The surface covered by the binder was made mostly of loops, in which tyrosines and basic side chains sat among glycines that left the backbone accessible, with a hydrophobic helix nearby. It belonged to a peptidoglycan endopeptidase from Verrucomicrobiota, possibly one domain of the full protein, and the binder was an 80-residue minibinder with three helices. All structures, and all verdicts on whether a change helped, hurt or preserved binding, were computed rather than measured.

Target sequence: MLPVLAVLLLSNCSSGHTGIASKSKPKGNYQYQFVYGRSVILRGRVAVAPQSAPDAVKRAVAAGNRLQGKPYIYGGGHRNLENAPGYDCSSTTSYMLNHAGLMTGTTTSGSFMTYGKPGPGKWITIYAKRGHVFSTIGGLRLDTGYGGGDGPRWHTSPRPAKGFVMRHPPGL

Starting binder: MTMREKFEIFKKIMKEMEKNYPNDPEAQDLLFEMMEEFFVELLEEIDSASDGELKEDLEKLLKEFKKEARKVYKKMEKNQ

Predicted complex (target, then binder):
Amino acid sequence: MLPVLAVLLLSNCSSGHTGIASKSKPKGNYQYQFVYGRSVILRGRVAVAPQSAPDAVKRAVAAGNRLQGKPYIYGGGHRNLENAPGYDCSSTTSYMLNHAGLMTGTTTSGSFMTYGKPGPGKWITIYAKRGHVFSTIGGLRLDTGYGGGDGPRWHTSPRPAKGFVMRHPPGL
Amino acid sequence: MTMREKFEIFKKIMKEMEKNYPNDPEAQDLLFEMMEEFFVELLEEIDSASDGELKEDLEKLLKEFKKEARKVYKKMEKNQ
Repeated sequence: MLPVLAVLLLSNCSSGHTGIASKSKPKGNYQYQFVYGRSVILRGRVAVAPQSAPDAVKRAVAAGNRLQGKPYIYGGGHRNLENAPGYDCSSTTSYMLNHAGLMTGTTTSGSFMTYGKPGPGKWITIYAKRGHVFSTIGGLRLDTGYGGGDGPRWHTSPRPAKGFVMRHPPGL
Repeated sequence: MTMREKFEIFKKIMKEMEKNYPNDPEAQDLLFEMMEEFFVELLEEIDSASDGELKEDLEKLLKEFKKEARKVYKKMEKNQ
């Protein structure tokens, strides 16, 4: 009752956040699978793009490599994307996309639900929901933990993708 | 409505949702949406503020908000 009315007031108008087509919903968990010529390979903490990858993808991988070891900081990176002491889920994704030339500035996980085109990309897929966002680049996952958890890290481990929508940069 | 007034309403909503829907994933998603929308709006207000006293108050509010948001995320992390 009162919480519902207050939420509607805080959410403002209906613009800026539209329904997502069912084709952008993941069909299962994220899993890493090697695909010749398409996979980014993780060697220790360093991701390596295939030579055939587009330049934007190579820059995305390099950006993810630069983020390794940074701590998770809620709100980190949103006012100083390039030199933040730590990053959250959405500034991690923003950092990667900025350096790939696929985005300017930062945004939130909720806003990523309408980024680019719906569905998985050939090279880069953004998995977004309210409260969390992660990406895959050549199939390799770039992800963060929740508050006090790990900052940006590469992962090959599986994870649930329930509740996320998939988006991708046009052409990638 | 001022950003501080919105923050006080947001805190009340957080408490009610934690009390009434402690392990409800849909309630958690709504709370995260509210937090992210408030965060973006607050940053925009800080960037557009020309009055130094207003800007200082908004910066204090940002620190308060980040503290509360971290508490919410830590509780949700434990409940996942």

At the start, the binder's first helix touched the target's Ala6. Its second helix lay along the target's Gly75, His78, Arg79, Thr108 to Gly110, Arg130 and Gly131, while its third met Tyr74, Arg79 and Tyr146. Every substitution below was in the binder, and each design was made from and compared with the best so far, called the working design.

The first design, Gln80Glu, ranked lower than the start. The binder's terminal glutamine had only grazed the target's Tyr146. With glutamate there, the binder could not be placed reliably, so the contacts offered no explanation.

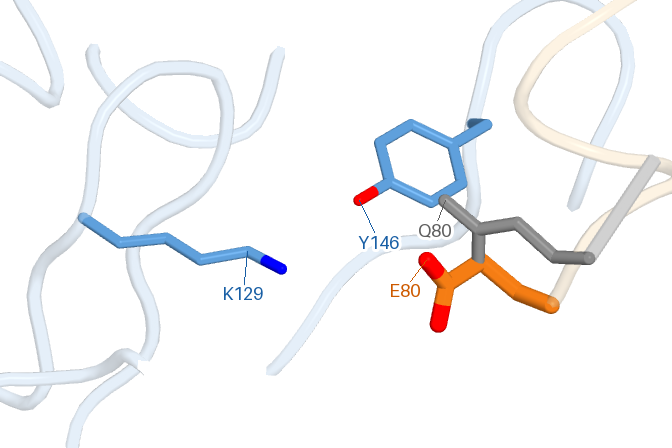
Gln80Glu, laid onto the earlier pose near the target's Lys129 and Tyr146, with the old side chain gray, the new one orange and target residues blue. Dashes in these pictures mark polar contacts in a single prediction; the discussion ignores those that don't recur across predictions.

Tyr73Phe was predicted to impair binding. This third-helix tyrosine had rested against the target's Tyr74, and the variant had no dependable pose. Phenylalanine keeps the ring but lacks the hydroxyl, which suggests that the polar tip mattered, although no hydrogen bond to the target was evident at this stage.

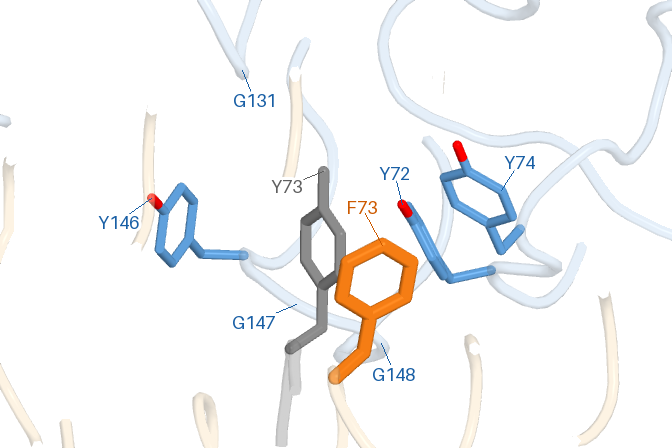
Tyr73Phe beside the target's Tyr72, Tyr74 and Tyr146.

Together, Phe32Ile, Leu43Lys and Lys66Gln ranked worse. The binder's Phe32 had covered the target's Arg130 and Gly131, Leu43 had leaned on the target's Arg79, and Lys66 had brushed its Tyr74 and Gly75. The new arrangement was uncertain. Losing a flat ring or putting a positive charge beside an arginine could each have been costly, but the effects could not be separated.

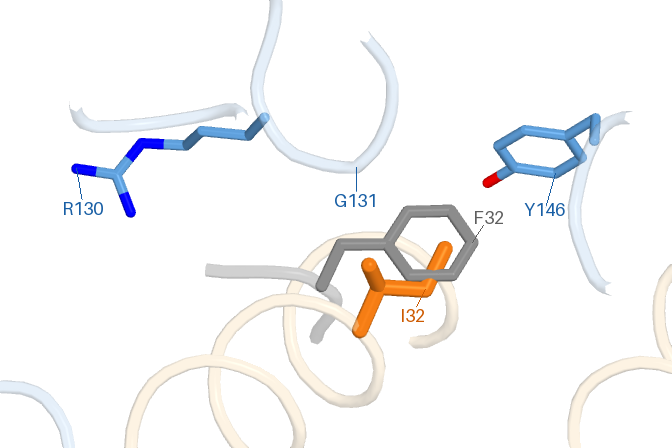
Phe32Ile near the target's Arg130, Gly131 and Tyr146.

With Met34Ile, Arg70Ser and Glu77Lys, the modelled interface improved and the pose shifted. Position 34, in the second helix, had no consistent contact before or after. In the third helix, Ser70 formed a hydrogen bond to the backbone of the target's Tyr74, where arginine had made no lasting contact. Glu77 had lain against the target's Tyr146, whereas Lys77 bonded to the backbone of its Thr144 and Gly149.

In addition, the binder's Phe39 reached the target's Tyr74, and the binder's Tyr73 gained a hydrogen bond to the target's Thr144 backbone. Hydroxyl and amino groups suit exposed loop backbone, but no single substitution could be credited. All three were carried into the working design.

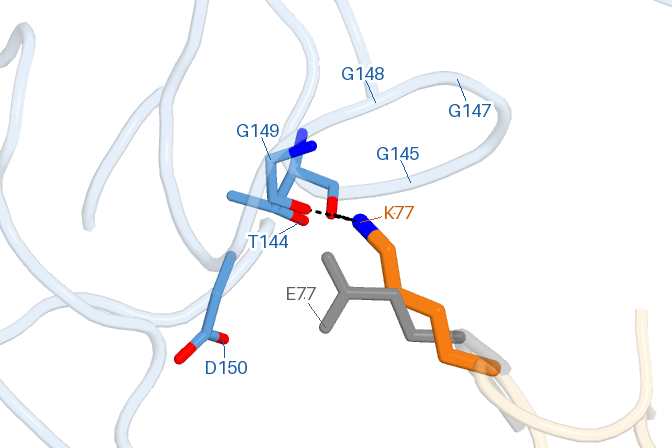
Glu77Lys, with the old binder laid onto the new pose, near the target's Thr144, Gly145 and Gly149.

The combination of Phe32Met, Leu43Phe and Glu59Leu ranked lower. Methionine kept the phenylalanine's contact with the target's Gly131, and Phe43 lay against the target's His78 and Arg79, where leucine had by now only skimmed Arg79. Leu59, however, could not replace the glutamate's salt bridge to that arginine.

The binder also lost Glu33's salt bridge to the target's Arg130, Glu36's bond to the Ser109 backbone and Leu62's contact with Arg79. The added packing apparently did not repay these losses.

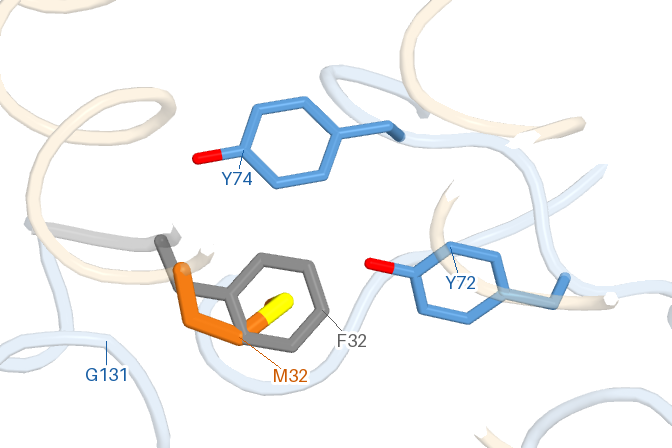
Phe32Met among the target's Tyr72, Tyr74 and Gly131.

Glu59Pro, Leu62Tyr and Tyr73Arg, all in the third helix, were jointly predicted to be deleterious. Glu59 and Leu62 had held the target's Arg79 by charge and by packing, while Tyr73 had touched the target's Tyr72 and bonded to its Thr144 backbone. No trustworthy pose emerged. Proline removes the charge and tends to disrupt helices, but it was only one of three suspects.

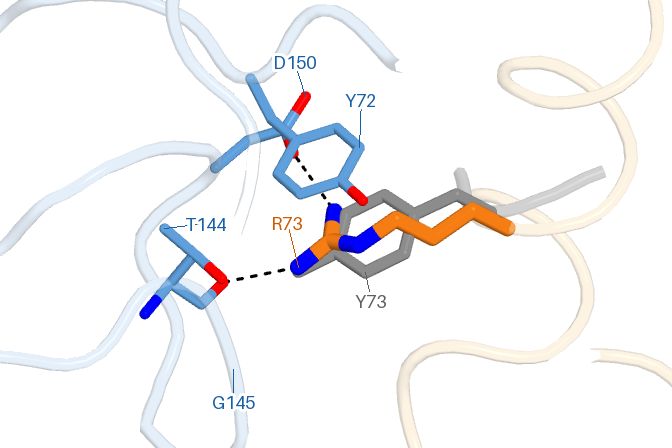
Tyr73Arg near the target's Tyr72, Thr144 and Asp150.

A design carrying Glu36Asp, Ile46Met and Tyr73Met ranked far worse. The second helix's Glu36 had hydrogen-bonded to the target's Ser109 side chain and the backbone of Ser109 and Gly110, and through a backbone bond to Tyr74. Ile46 had scarcely reached the target's Arg79, and Tyr73 had engaged its Tyr72 and Thr144. The variant's placement was unresolved. Aspartate may have been too short for the glutamate's partners, and methionine offers no hydroxyl.

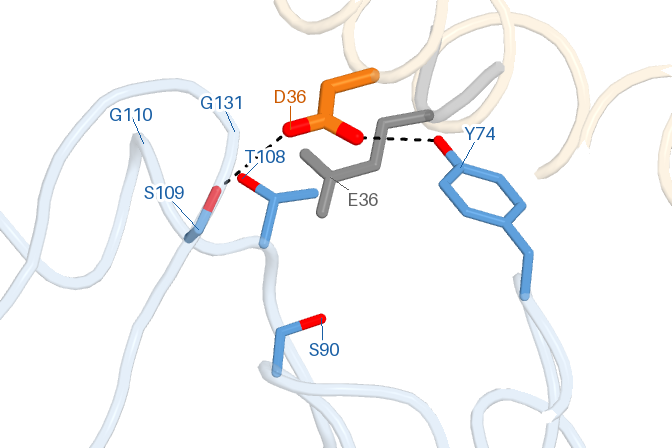
Glu36Asp near the target's Tyr74, Thr108, Ser109 and Gly110.

Gln80Glu, now made in the working design, ranked higher. Glutamine had had no stable partner in this pose, but glutamate settled against the target's Tyr146 and hydrogen-bonded to its backbone, as suits a strong acceptor such as a carboxylate. The shifted pose or the neighbouring Lys77 may explain why the same substitution had fared differently before. It was kept.

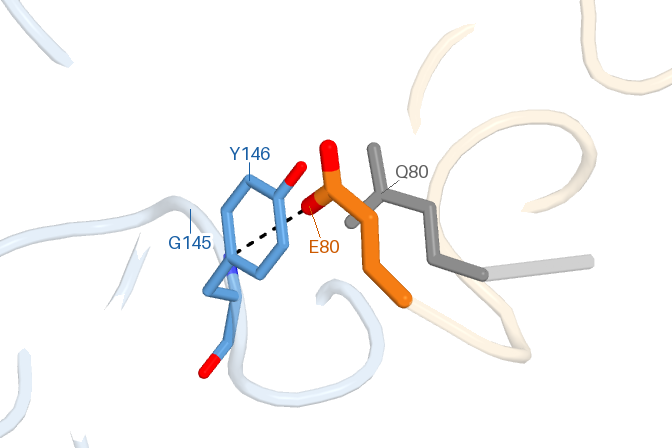
Gln80Glu, with the old binder laid onto the new pose, beside the target's Gly145 and Tyr146.

Phe32His was predicted to impair binding severely. Phenylalanine had lain over the target's Gly131, and the histidine variant could not be positioned with confidence. Glycine has no side chain, so a ring can rest close to its backbone, and a smaller, more polar ring probably served less well.

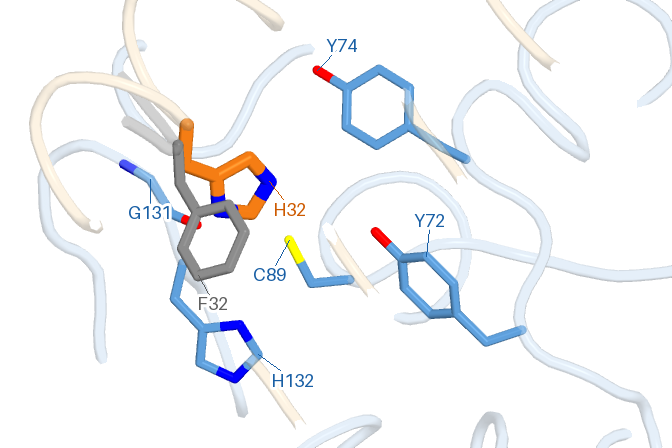
Phe32His near the target's Tyr74, Gly131 and His132.

The modelled interface deteriorated sharply with Phe39Val. From the second helix, the phenylalanine had spanned the target's Tyr74, Gly75 and His78, but valine reached only Gly75.

The binder's Met35 and Ser70 lost their hydrogen bonds to the target's Tyr74, and its Leu62 left Arg79. New contacts arose, from the binder's Phe32 to the target's Tyr74, Glu36 to Ser90 and Leu43 to His78, but did not compensate. The large ring seemed to seat both helices on this loop.

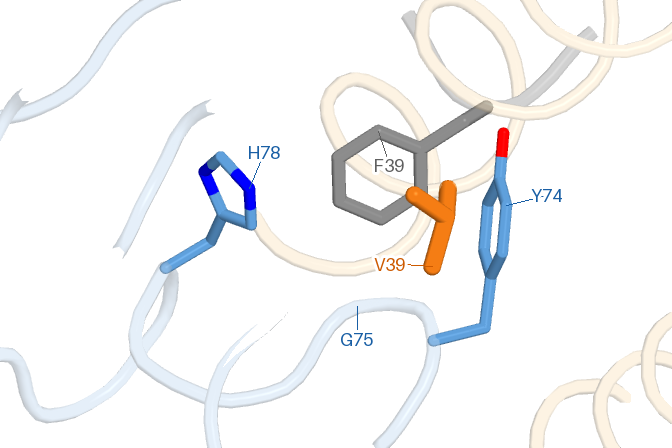
Phe39Val against the target's Tyr74, Gly75 and His78.

Ala69Val ranked much lower. The alanine's methyl group had pointed from the third helix onto the target's Tyr74. No reliable pose was found with valine, whose branched side chain may have been too bulky for so close an approach.

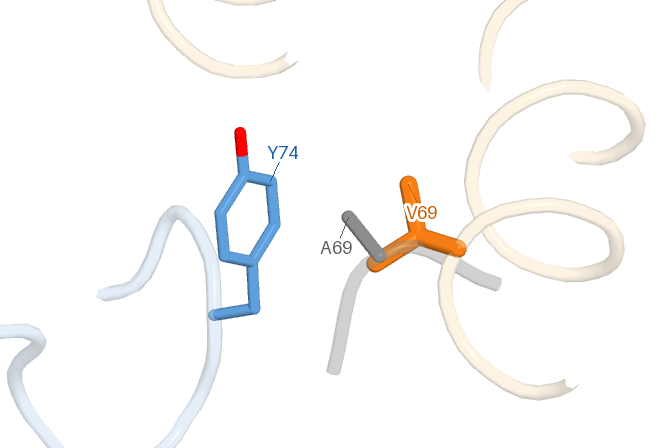
Ala69Val beside the target's Tyr74.

Met17Ile was predicted to be neutral and was not adopted. Both side chains, in the first helix, made only glancing contact with the target's Leu2, so exchanging one hydrophobic shape for another probably mattered little.

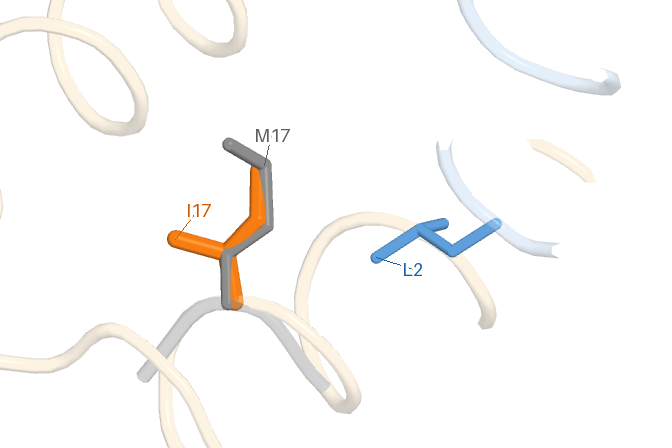
Met17Ile near the target's Leu2.

Phe65Tyr ranked far lower. Either ring sat against the target's Tyr74, and the only contact lost was a distant one, between the binder's Asp29 and the target's Lys129. That hardly accounts for so large a drop. Possibly the added hydroxyl was crowded or buried without a partner.

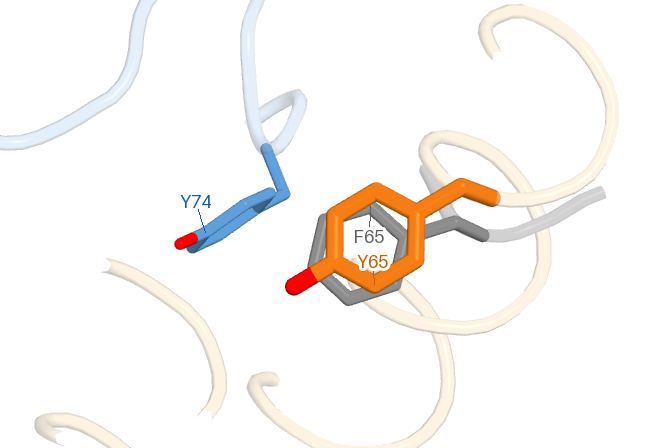
Phe65Tyr against the target's Tyr74.

Lys66Tyr was predicted to be strongly deleterious. The third-helix lysine had lain along the target's Gly75, and the tyrosine variant had no convincing pose. A broad, rigid ring may not have fitted where a slender chain did.

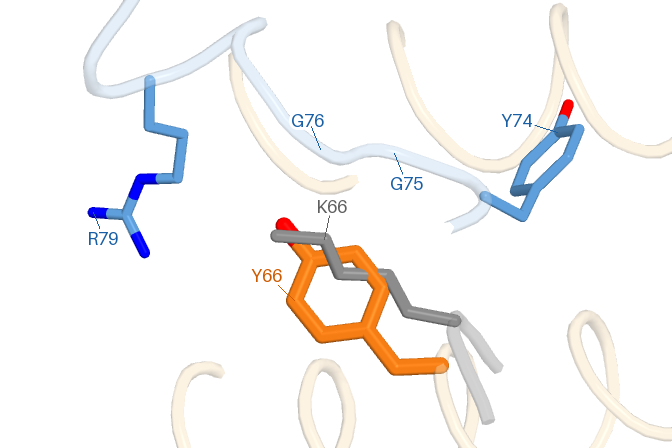
Lys66Tyr near the target's Tyr74, Gly75 and Arg79.

At the same position, Lys66Met was predicted to improve binding. Methionine kept the contact with the target's Gly75 and extended it to Tyr74. Unbranched and flexible like lysine, but uncharged, it could plausibly fill this space without the cost of burying a charge or the bulk of tyrosine. It joined the working design.

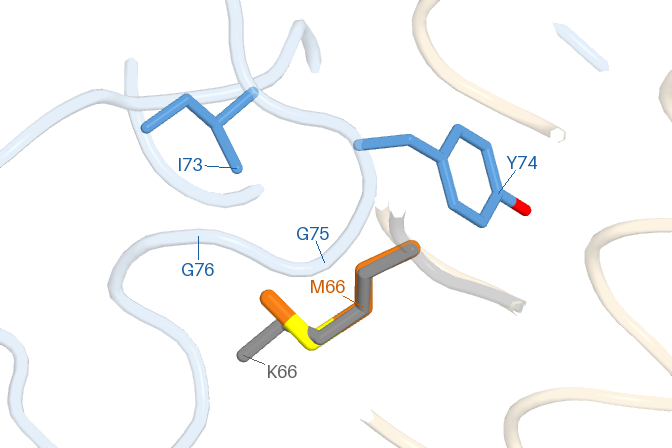
Lys66Met along the target's Ile73, Tyr74 and Gly75.

Glu37Asn left the ranking essentially unchanged and was not retained. The second-helix glutamate had rested on the target's Cys13, while the shorter asparagine just brushed Leu10 and Cys13. Neither the charge nor the closer contact appeared to contribute much.

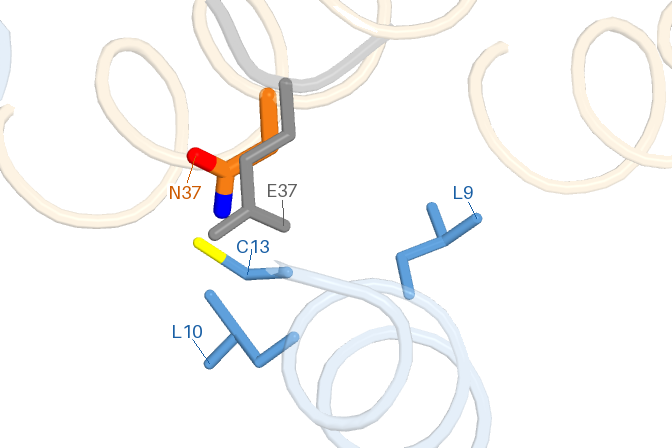
Glu37Asn near the target's Leu9, Leu10 and Cys13.

Phe32His, repeated with Met66 present, ranked worse. This time histidine was seen lying on the target's Gly131, just as phenylalanine had, so the contacts did not explain the difference. The result again suggested that the larger, nonpolar ring suited this spot better.

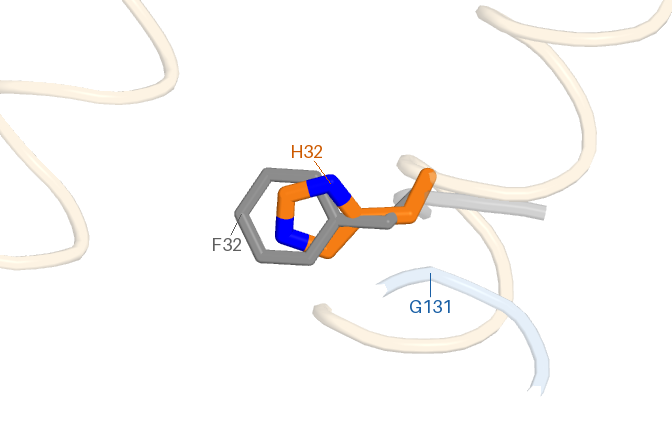
Phe32His over the target's Gly131.

Ala69Gly ranked about the same. Without the methyl group, contact with the target's Tyr74 became marginal. Meanwhile the binder's Tyr21 gained packing and a backbone hydrogen bond with the target's Met1, and its Tyr73 came to rest on Thr144. Position 69 thus seemed to tolerate a smaller residue but not a larger one. Alanine stayed.

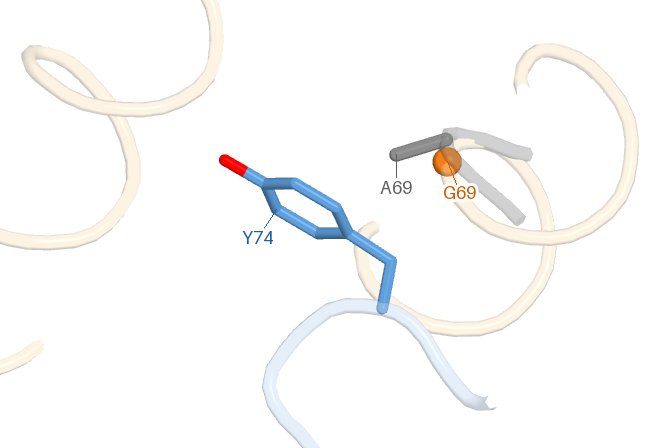
Ala69Gly beside the target's Tyr74.

The best design overall carried Met34Ile, Lys66Met, Arg70Ser, Glu77Lys and Gln80Glu. It ranked far better than the start, and its interface was predicted with confidence, although Lys77's earlier hydrogen bonds were no longer among its steady contacts.

Final binder: MTMREKFEIFKKIMKEMEKNYPNDPEAQDLLFEIMEEFFVELLEEIDSASDGELKEDLEKLLKEFMKEASKVYKKMKKNE

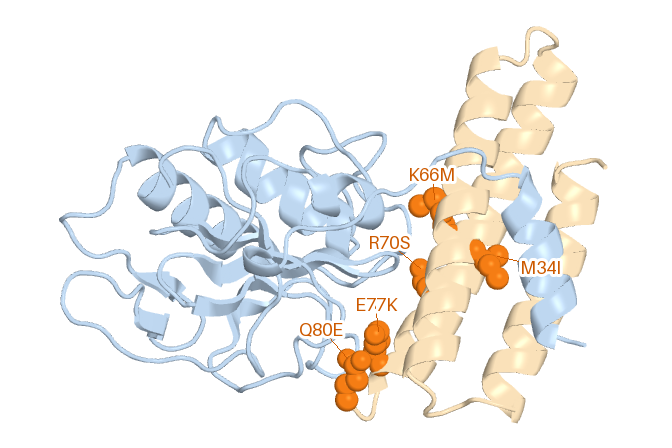
The final complex, with the target pale blue, the binder pale orange and side chains that differ from the start shown as orange spheres.

Above all, the predictions favored a close, mostly nonpolar fit around the target's Tyr74 and Gly75: phenylalanine at binder positions 39 and 65, flexible methionine at 66 and a very small residue at 69. They also favored phenylalanine at 32, over the target's Gly131.

Around this core, the preferred models bonded to the target's loop backbone, using Ser70 for Tyr74, Glu36 for Gly110, Tyr73 for Thr144 and, in the shifted pose, Glu80 for Tyr146. They paired the binder's Asp29, Glu33 and Glu59 with the target's Lys129, Arg130 and Arg79, respectively. The individual worth of Ser70, Glu36 and these salt bridges was never isolated, and positions 17 and 37, by the target's hydrophobic helix, tolerated the changes tried.

The predictions argued against shrinking the ring at 39, putting a more polar ring at 32 or 65, adding bulk at 66 or 69, and removing the hydroxyl at 73.